User: A glutamine on a target helix sits amid several side chains of my 89-residue minibinder. The target is an alpha/beta hydrolase fold-3 domain-containing protein from Pseudomonadota.

Target sequence: MTPEIRAKLAAYGTELTPGMMGGTQEIYRALQPGLPAGAKLTRDHRYGPDERHRLDIFTKDGLSGAPVLVFVHGGGFVMGDKTTEGSPFYDNIGGFAVDEGYVGVTMTYRLAPAVQWPAGGEDVAAAVTWLRENIAQFGGDPERIFVMGQSAGAVHVADYVARFSPAIAGALLISGIYDVAAAEPNQFQKAYYGEDPFGWAPASTVAGLVTAKIPVLMTVSEFDPVDFQRQAASFAERYATTNKAFPRLHWLAGHNHLSPVLEIGTPDSDLEHHIMNFIATV

Starting binder: GQREKNIREAEKLKRQFEDLIRAVEEYKKRSGNTSAEVKEIRDLAAFAQIKAAGALERFPGSKNPAAVLLEVKALTRFLDFLLKMKQKL

Here is the predicted structure of the unmutated complex.
Amino acid sequence: MTPEIRAKLAAYGTELTPGMMGGTQEIYRALQPGLPAGAKLTRDHRYGPDERHRLDIFTKDGLSGAPVLVFVHGGGFVMGDKTTEGSPFYDNIGGFAVDEGYVGVTMTYRLAPAVQWPAGGEDVAAAVTWLRENIAQFGGDPERIFVMGQSAGAVHVADYVARFSPAIAGALLISGIYDVAAAEPNQFQKAYYGEDPFGWAPASTVAGLVTAKIPVLMTVSEFDPVDFQRQAASFAERYATTNKAFPRLHWLAGHNHLSPVLEIGTPDSDLEHHIMNFIATV
Amino acid sequence: GQREKNIREAEKLKRQFEDLIRAVEEYKKRSGNTSAEVKEIRDLAAFAQIKAAGALERFPGSKNPAAVLLEVKALTRFLDFLLKMKQKL
């Protein structure tokens, strides 16, 4: 990250405003090199009956038994996509995967308020089930599936891990909320969890994450909204108390809520390094 | 065919979206309510409006119009939710 980009991200502040989100996307869109040479992209594989039960697969000739990196997008439970016409996001994550010799996957899931908790975690589970049955023909190892989520996507991945105890190779949680009862209520959460925050406690995933049998990597950004920062701190304390070791947790200096995943595919990406180290060591 | 169905669906969603935006704007003007929750609903409705307008601008030239319609549909559902929450205040 250049000092100029850091200064711009810092100037946007920590709130999730249209200016911050649009400005951050504009910065990183300009830096994206496009998909690597030889990348093969197949779109809109159906992993379930809903129109949003879709995933894209990024591969290349010669991949066999490769790690599989699955990306679950954010958008406050109510919006977001795996791809937008005229945008590199989130094809940039699939491109990074192929460059590293992984199979890349980006997926969508059903959105609130048309559905509510636990629909998102169920959709991650359905996508992973489909991938275990089908990813070998794309060069991926069904026993080496890594699932990464950002923001609302991290919440859905966490729900999948906590409630399904899945046999995936690892989970990567980028700026999520895991103690839902302790989170500051907002309209996004009300659309997904229900109108009364008093009923949200059963949706919390932090206990299941702390005791998960699979490796979990968590990140939080310097310029994340304070609630996300408190969530990472609370997770770290609970994890250390229970497991007598510090978790795989990275504080991402200079980054905001969006920049870690939008930076993927650019020449100087902090999150790529943490992803590669995680996949290589677990 | 499918192109005509997509055009009719886009027109329907555009009208529904415009009606919901108008209702939110009328609420903003009439309520005078300055509570944190009213401010949040107003701000999120304005944000959803901007997102949906951008998506509808892409629709005529889109190589994947079904995906654009799904985006607008999701944003319209969220606006409807915000209107329901407003009515409870």

How do they meet?

Model: That glutamine is the target's Q187, and the binder reaches it and the surrounding surface through helices 2 and 3 and the loop between them. All structures and outcomes here come from computation rather than experiment.

User: Is E to G at binder position 40, with L to K at 44, likely to harm binding?

Model: Yes, it is predicted to be very harmful. On helix 2, E40 hydrogen-bonds to the target's Q187 and touches its N186, while L44 rests against its Q187 and F188. The variant cannot be placed reliably. Glycine may cost those bonds and loosen the helix, while lysine brings charge beside an aromatic ring.

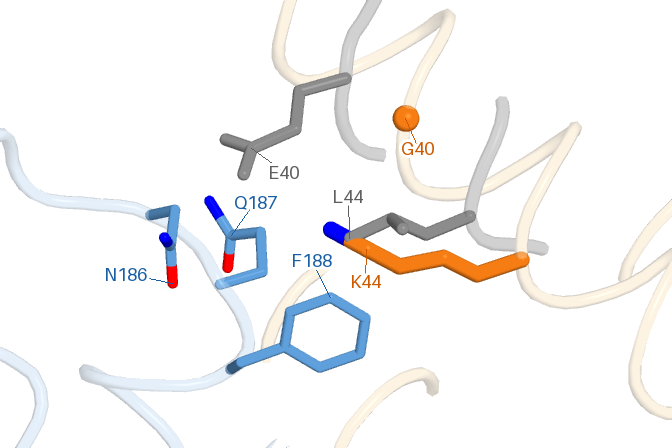
E to G at 40 and L to K at 44, overlaid on the earlier pose, with old side chains gray, new ones orange and target N186, Q187 and F188 blue. Dashes in these pictures mark polar contacts in a single prediction; some don't hold up in repeat predictions, and the text doesn't count them.

User: Does S to H at position 62, with K to N at 63, improve or worsen binding?

Model: It greatly worsens predicted binding. Both original loop residues hydrogen-bond to target E85, K63 through its backbone. No dependable arrangement emerges afterward, perhaps because the new pair reshapes the loop.

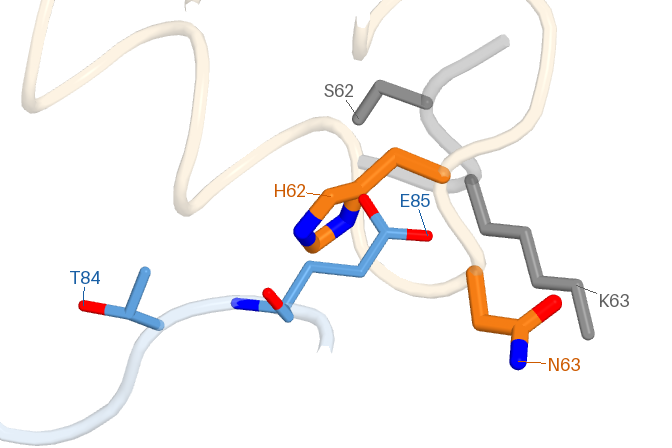
S to H at 62 and K to N at 63, overlaid on the earlier pose beside target T84 and E85.

User: What happens to affinity with S to R at position 62 and L to Y at 82?

Model: Predicted affinity falls sharply. Originally S62 bonds to target E85 and L82 lies against target Q187; the variant's placement is uncertain. Although arginine could pair with glutamate, either replacement may be too bulky.

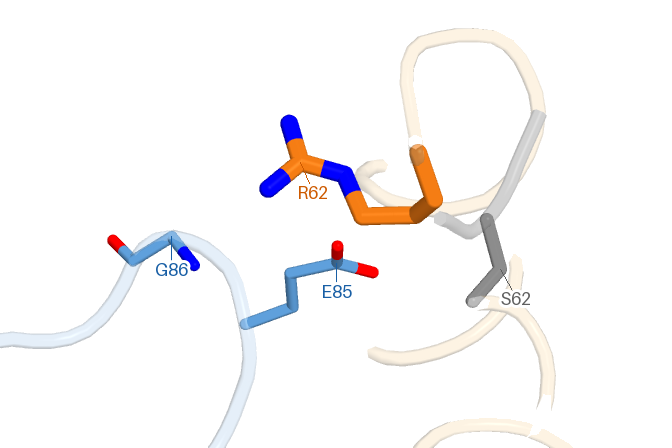
S to R at 62, near target E85 and G86.

User: Does L to Y at position 70, with F to M at 78, match, exceed or fall short of the best design so far?

Model: It falls far short in predicted binding, so the starting design stays. L70 touches target E51, and F78 sits against target V78 and F188. The variant finds no convincing fit. Losing a ring at that hydrophobic patch could matter, as could the larger tyrosine.

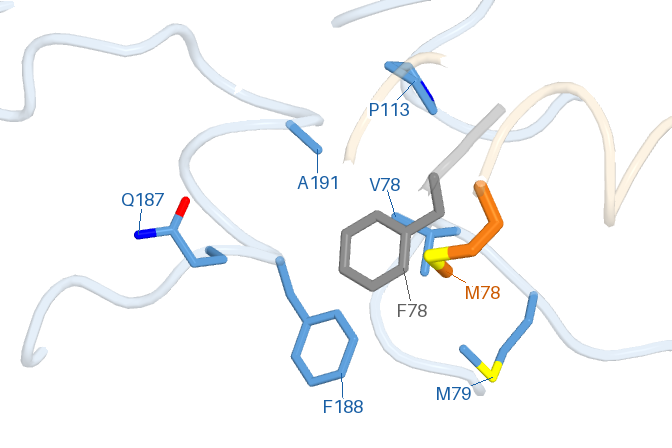
F to M at 78, overlaid on the earlier pose near target V78 and F188.

User: Is A to K at position 10, with L to M at 70, likely to be harmful?

Model: No, it is predicted to help, and both changes carry forward. Flexible M70 reaches target R52 as well as E51, while position 10 has no lasting target contact before or after. This step does not separate their effects.

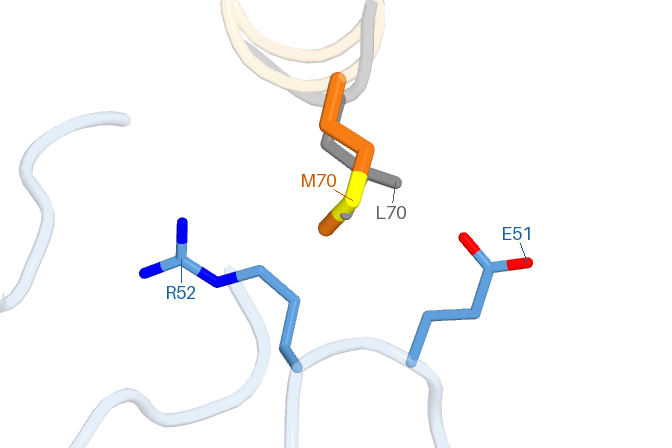
L to M at 70, beside target E51 and R52.

User: Is binding better or worse with I to Q at position 41 and A to I at 74?

Model: Much worse, by prediction. I41 leans on target Q187, and A74 just grazes target V78 and L111. With no trustworthy placement for the variant, crowding at 74 and poorer packing at 41 are only possibilities.

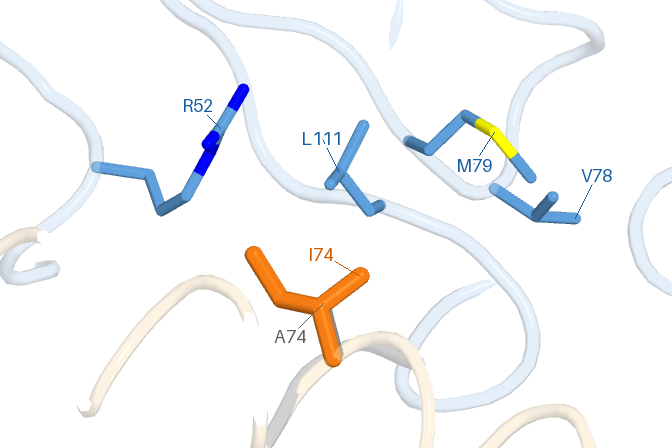
A to I at 74, near target V78 and L111.

User: How does affinity respond to F to E at position 78 and F to Y at 81?

Model: Computed affinity drops steeply. The binder sits differently: position 78 leaves target V78 and F188 for T17 and P18, and position 81 leaves target P113, K190 and A191 for P18 and G19. The cost of burying glutamate's charge in the original patch may explain the move.

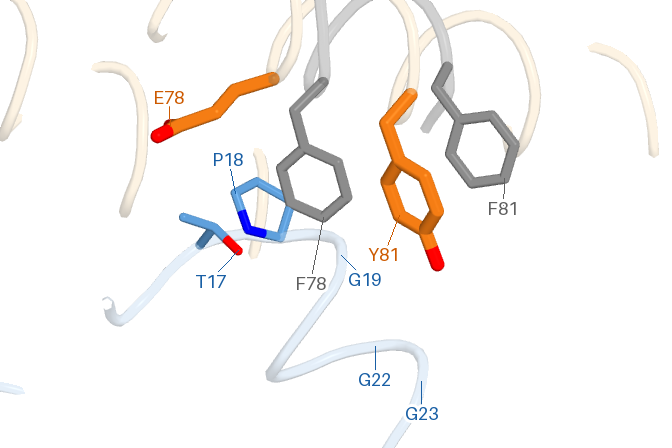
F to E at 78 and F to Y at 81, with the old binder overlaid on the new pose near target T17, P18 and G19.

User: How does F to R at position 47, with F to Q at 81, compare with the best design so far?

Model: Its modelled binding falls far short. F47 covers target P18, M21 and M79, and F81 covers target P113, K190 and A191. The variant has no reliable orientation, plausibly because polar replacements suit these largely nonpolar surfaces poorly.

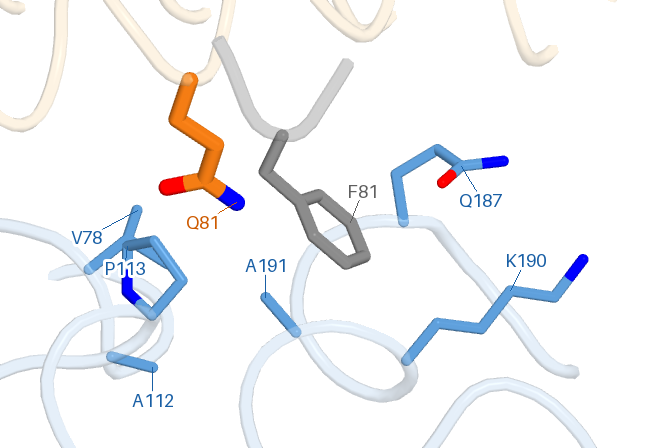
F to Q at 81, near target P113, K190 and A191.

User: Is N to D at position 6, with F to W at 78, likely to hurt?

Model: No, binding is expected to improve, and both changes join the best design so far. W78 keeps target V78 and F188 and adds Q187 and A191, though binder F47 loses target M79. Position 6 has no steady contact either way, so the larger ring filling more space is the likelier explanation.

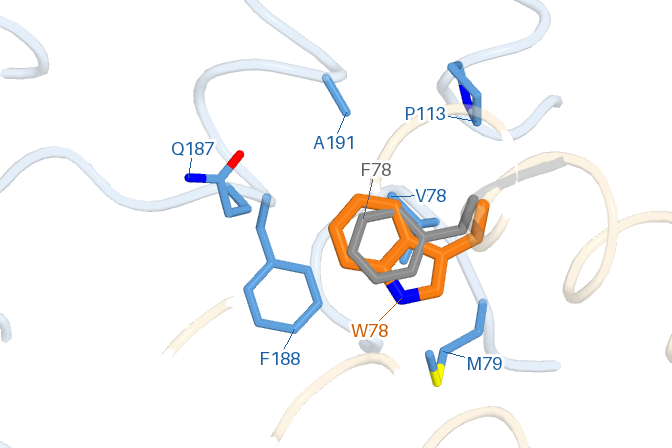
F to W at 78, among target V78, Q187, F188 and A191.

User: Does G to N at position 61, with W back to F at 78, improve or worsen binding?

Model: It worsens predicted binding, so W78 stays. The smaller ring gives up target Q187 and A191, although binder F47 regains target M79. Neither residue at 61 steadily touches the target. This supports a preference for tryptophan, though replacing glycine could also matter.

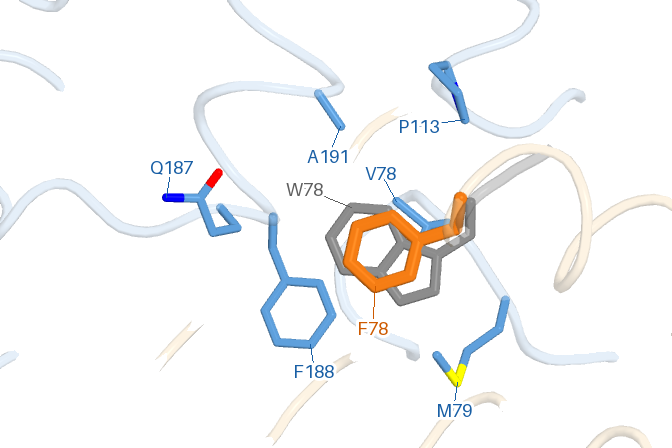
W to F at 78, among target V78, Q187, F188 and A191.

User: What happens to affinity with Y to R at position 27 and M to E at 70?

Model: Predicted affinity holds about steady, and neither change is kept. Position 27 remains without steady contacts, while position 70 loses its contact with target E51, suggesting that this contact is dispensable.

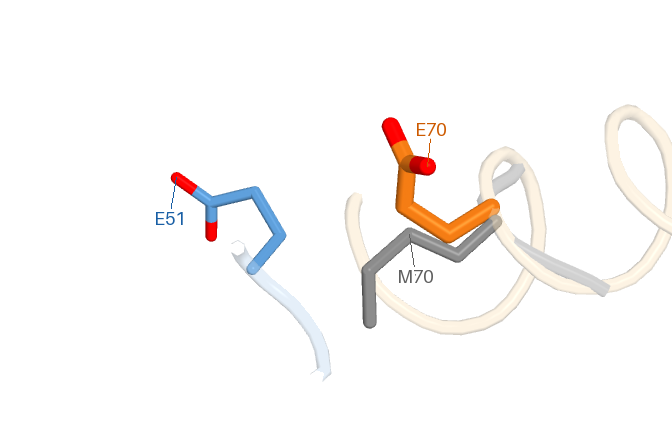
M to E at 70, near target E51.

User: Does A to S at position 67, with Q to R at 87, match, exceed or trail the best design so far?

Model: It trails in computed binding. Neither original residue steadily contacts the target, and afterward only S67 brushes it, at D81. Binder E40 also loses a hydrogen bond to target Q187, which may contribute, but the local contacts do not explain why.

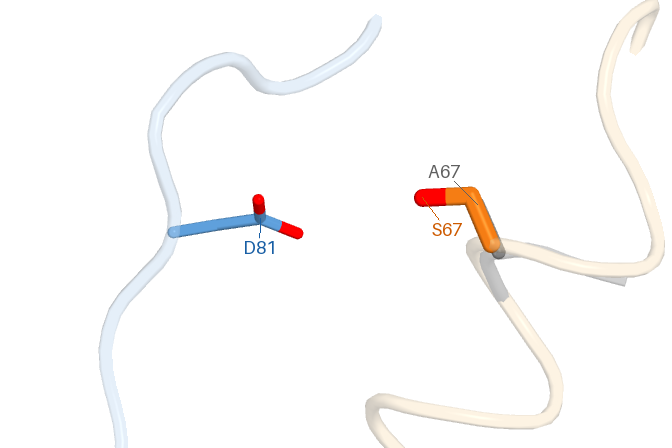
A to S at 67, beside target D81.

User: Is E to T at position 37, with F to V at 81, likely to be harmful?

Model: Yes, the predicted harm is large. E37 hydrogen-bonds to target Q187 and forms a salt bridge with target K190, which F81 also touches. The variant cannot be positioned with confidence. Both replacements are shorter and beta-branched, so they may lose reach and destabilize their helices.

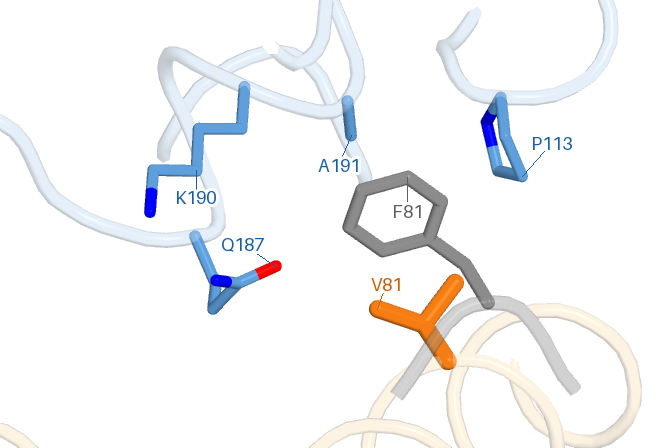
F to V at 81, near target P113, K190 and A191.

User: Does L to F at position 75, with F to Y at 81, improve or worsen binding?

Model: It worsens modelled binding. F75 presses against target M79, which leucine only skims. Y81 keeps target P113 and A191 and hydrogen-bonds to the latter's backbone, but loses target K190. Elsewhere, binder K73 gains a salt bridge with target E51, F47 trades target M21 for M79, and E40 loses a hydrogen bond to target Q187. The losses apparently outweigh the gains.

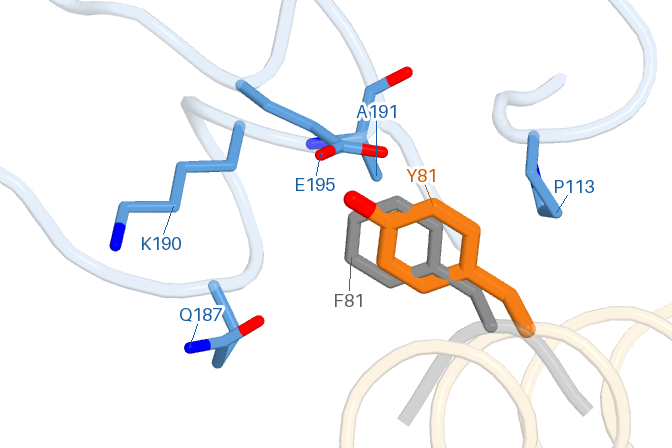
F to Y at 81, near target P113, K190 and A191.

User: Which design is best overall?

Model: The one with N to D at 6, A to K at 10, L to M at 70 and F to W at 78, predicted to bind far better than the start.

Its sequence: GQREKDIREKEKLKRQFEDLIRAVEEYKKRSGNTSAEVKEIRDLAAFAQIKAAGALERFPGSKNPAAVLMEVKALTRWLDFLLKMKQKL

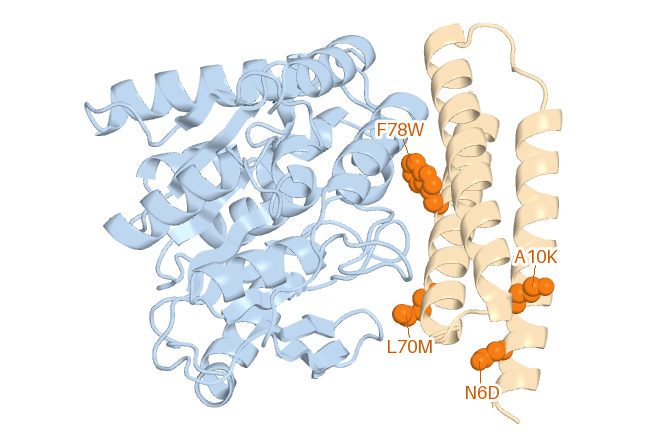
The final complex, with the target pale blue, the binder pale orange and changed side chains as orange spheres.

User: What does this target want from a binder?

Model: The predictions favor aromatic rings on its nonpolar patches: tryptophan at 78 against target V78, Q187, F188 and A191, phenylalanine at 81 against target P113, K190 and A191, and phenylalanine at 47 against target P18 and M21. Around target Q187, they favor hydrogen-bonding glutamates at 37 and 40 and aliphatic side chains at 41, 44 and 82. The binder's S62 and K63 backbone hold target E85, while position 70 appears more tolerant.

Because changes come in pairs, individual preferences remain inferences. Still, the predictions argue against charged or smaller replacements for the rings, extra bulk at 62, 74 or 82, and disturbing the hydrogen bonds to target Q187.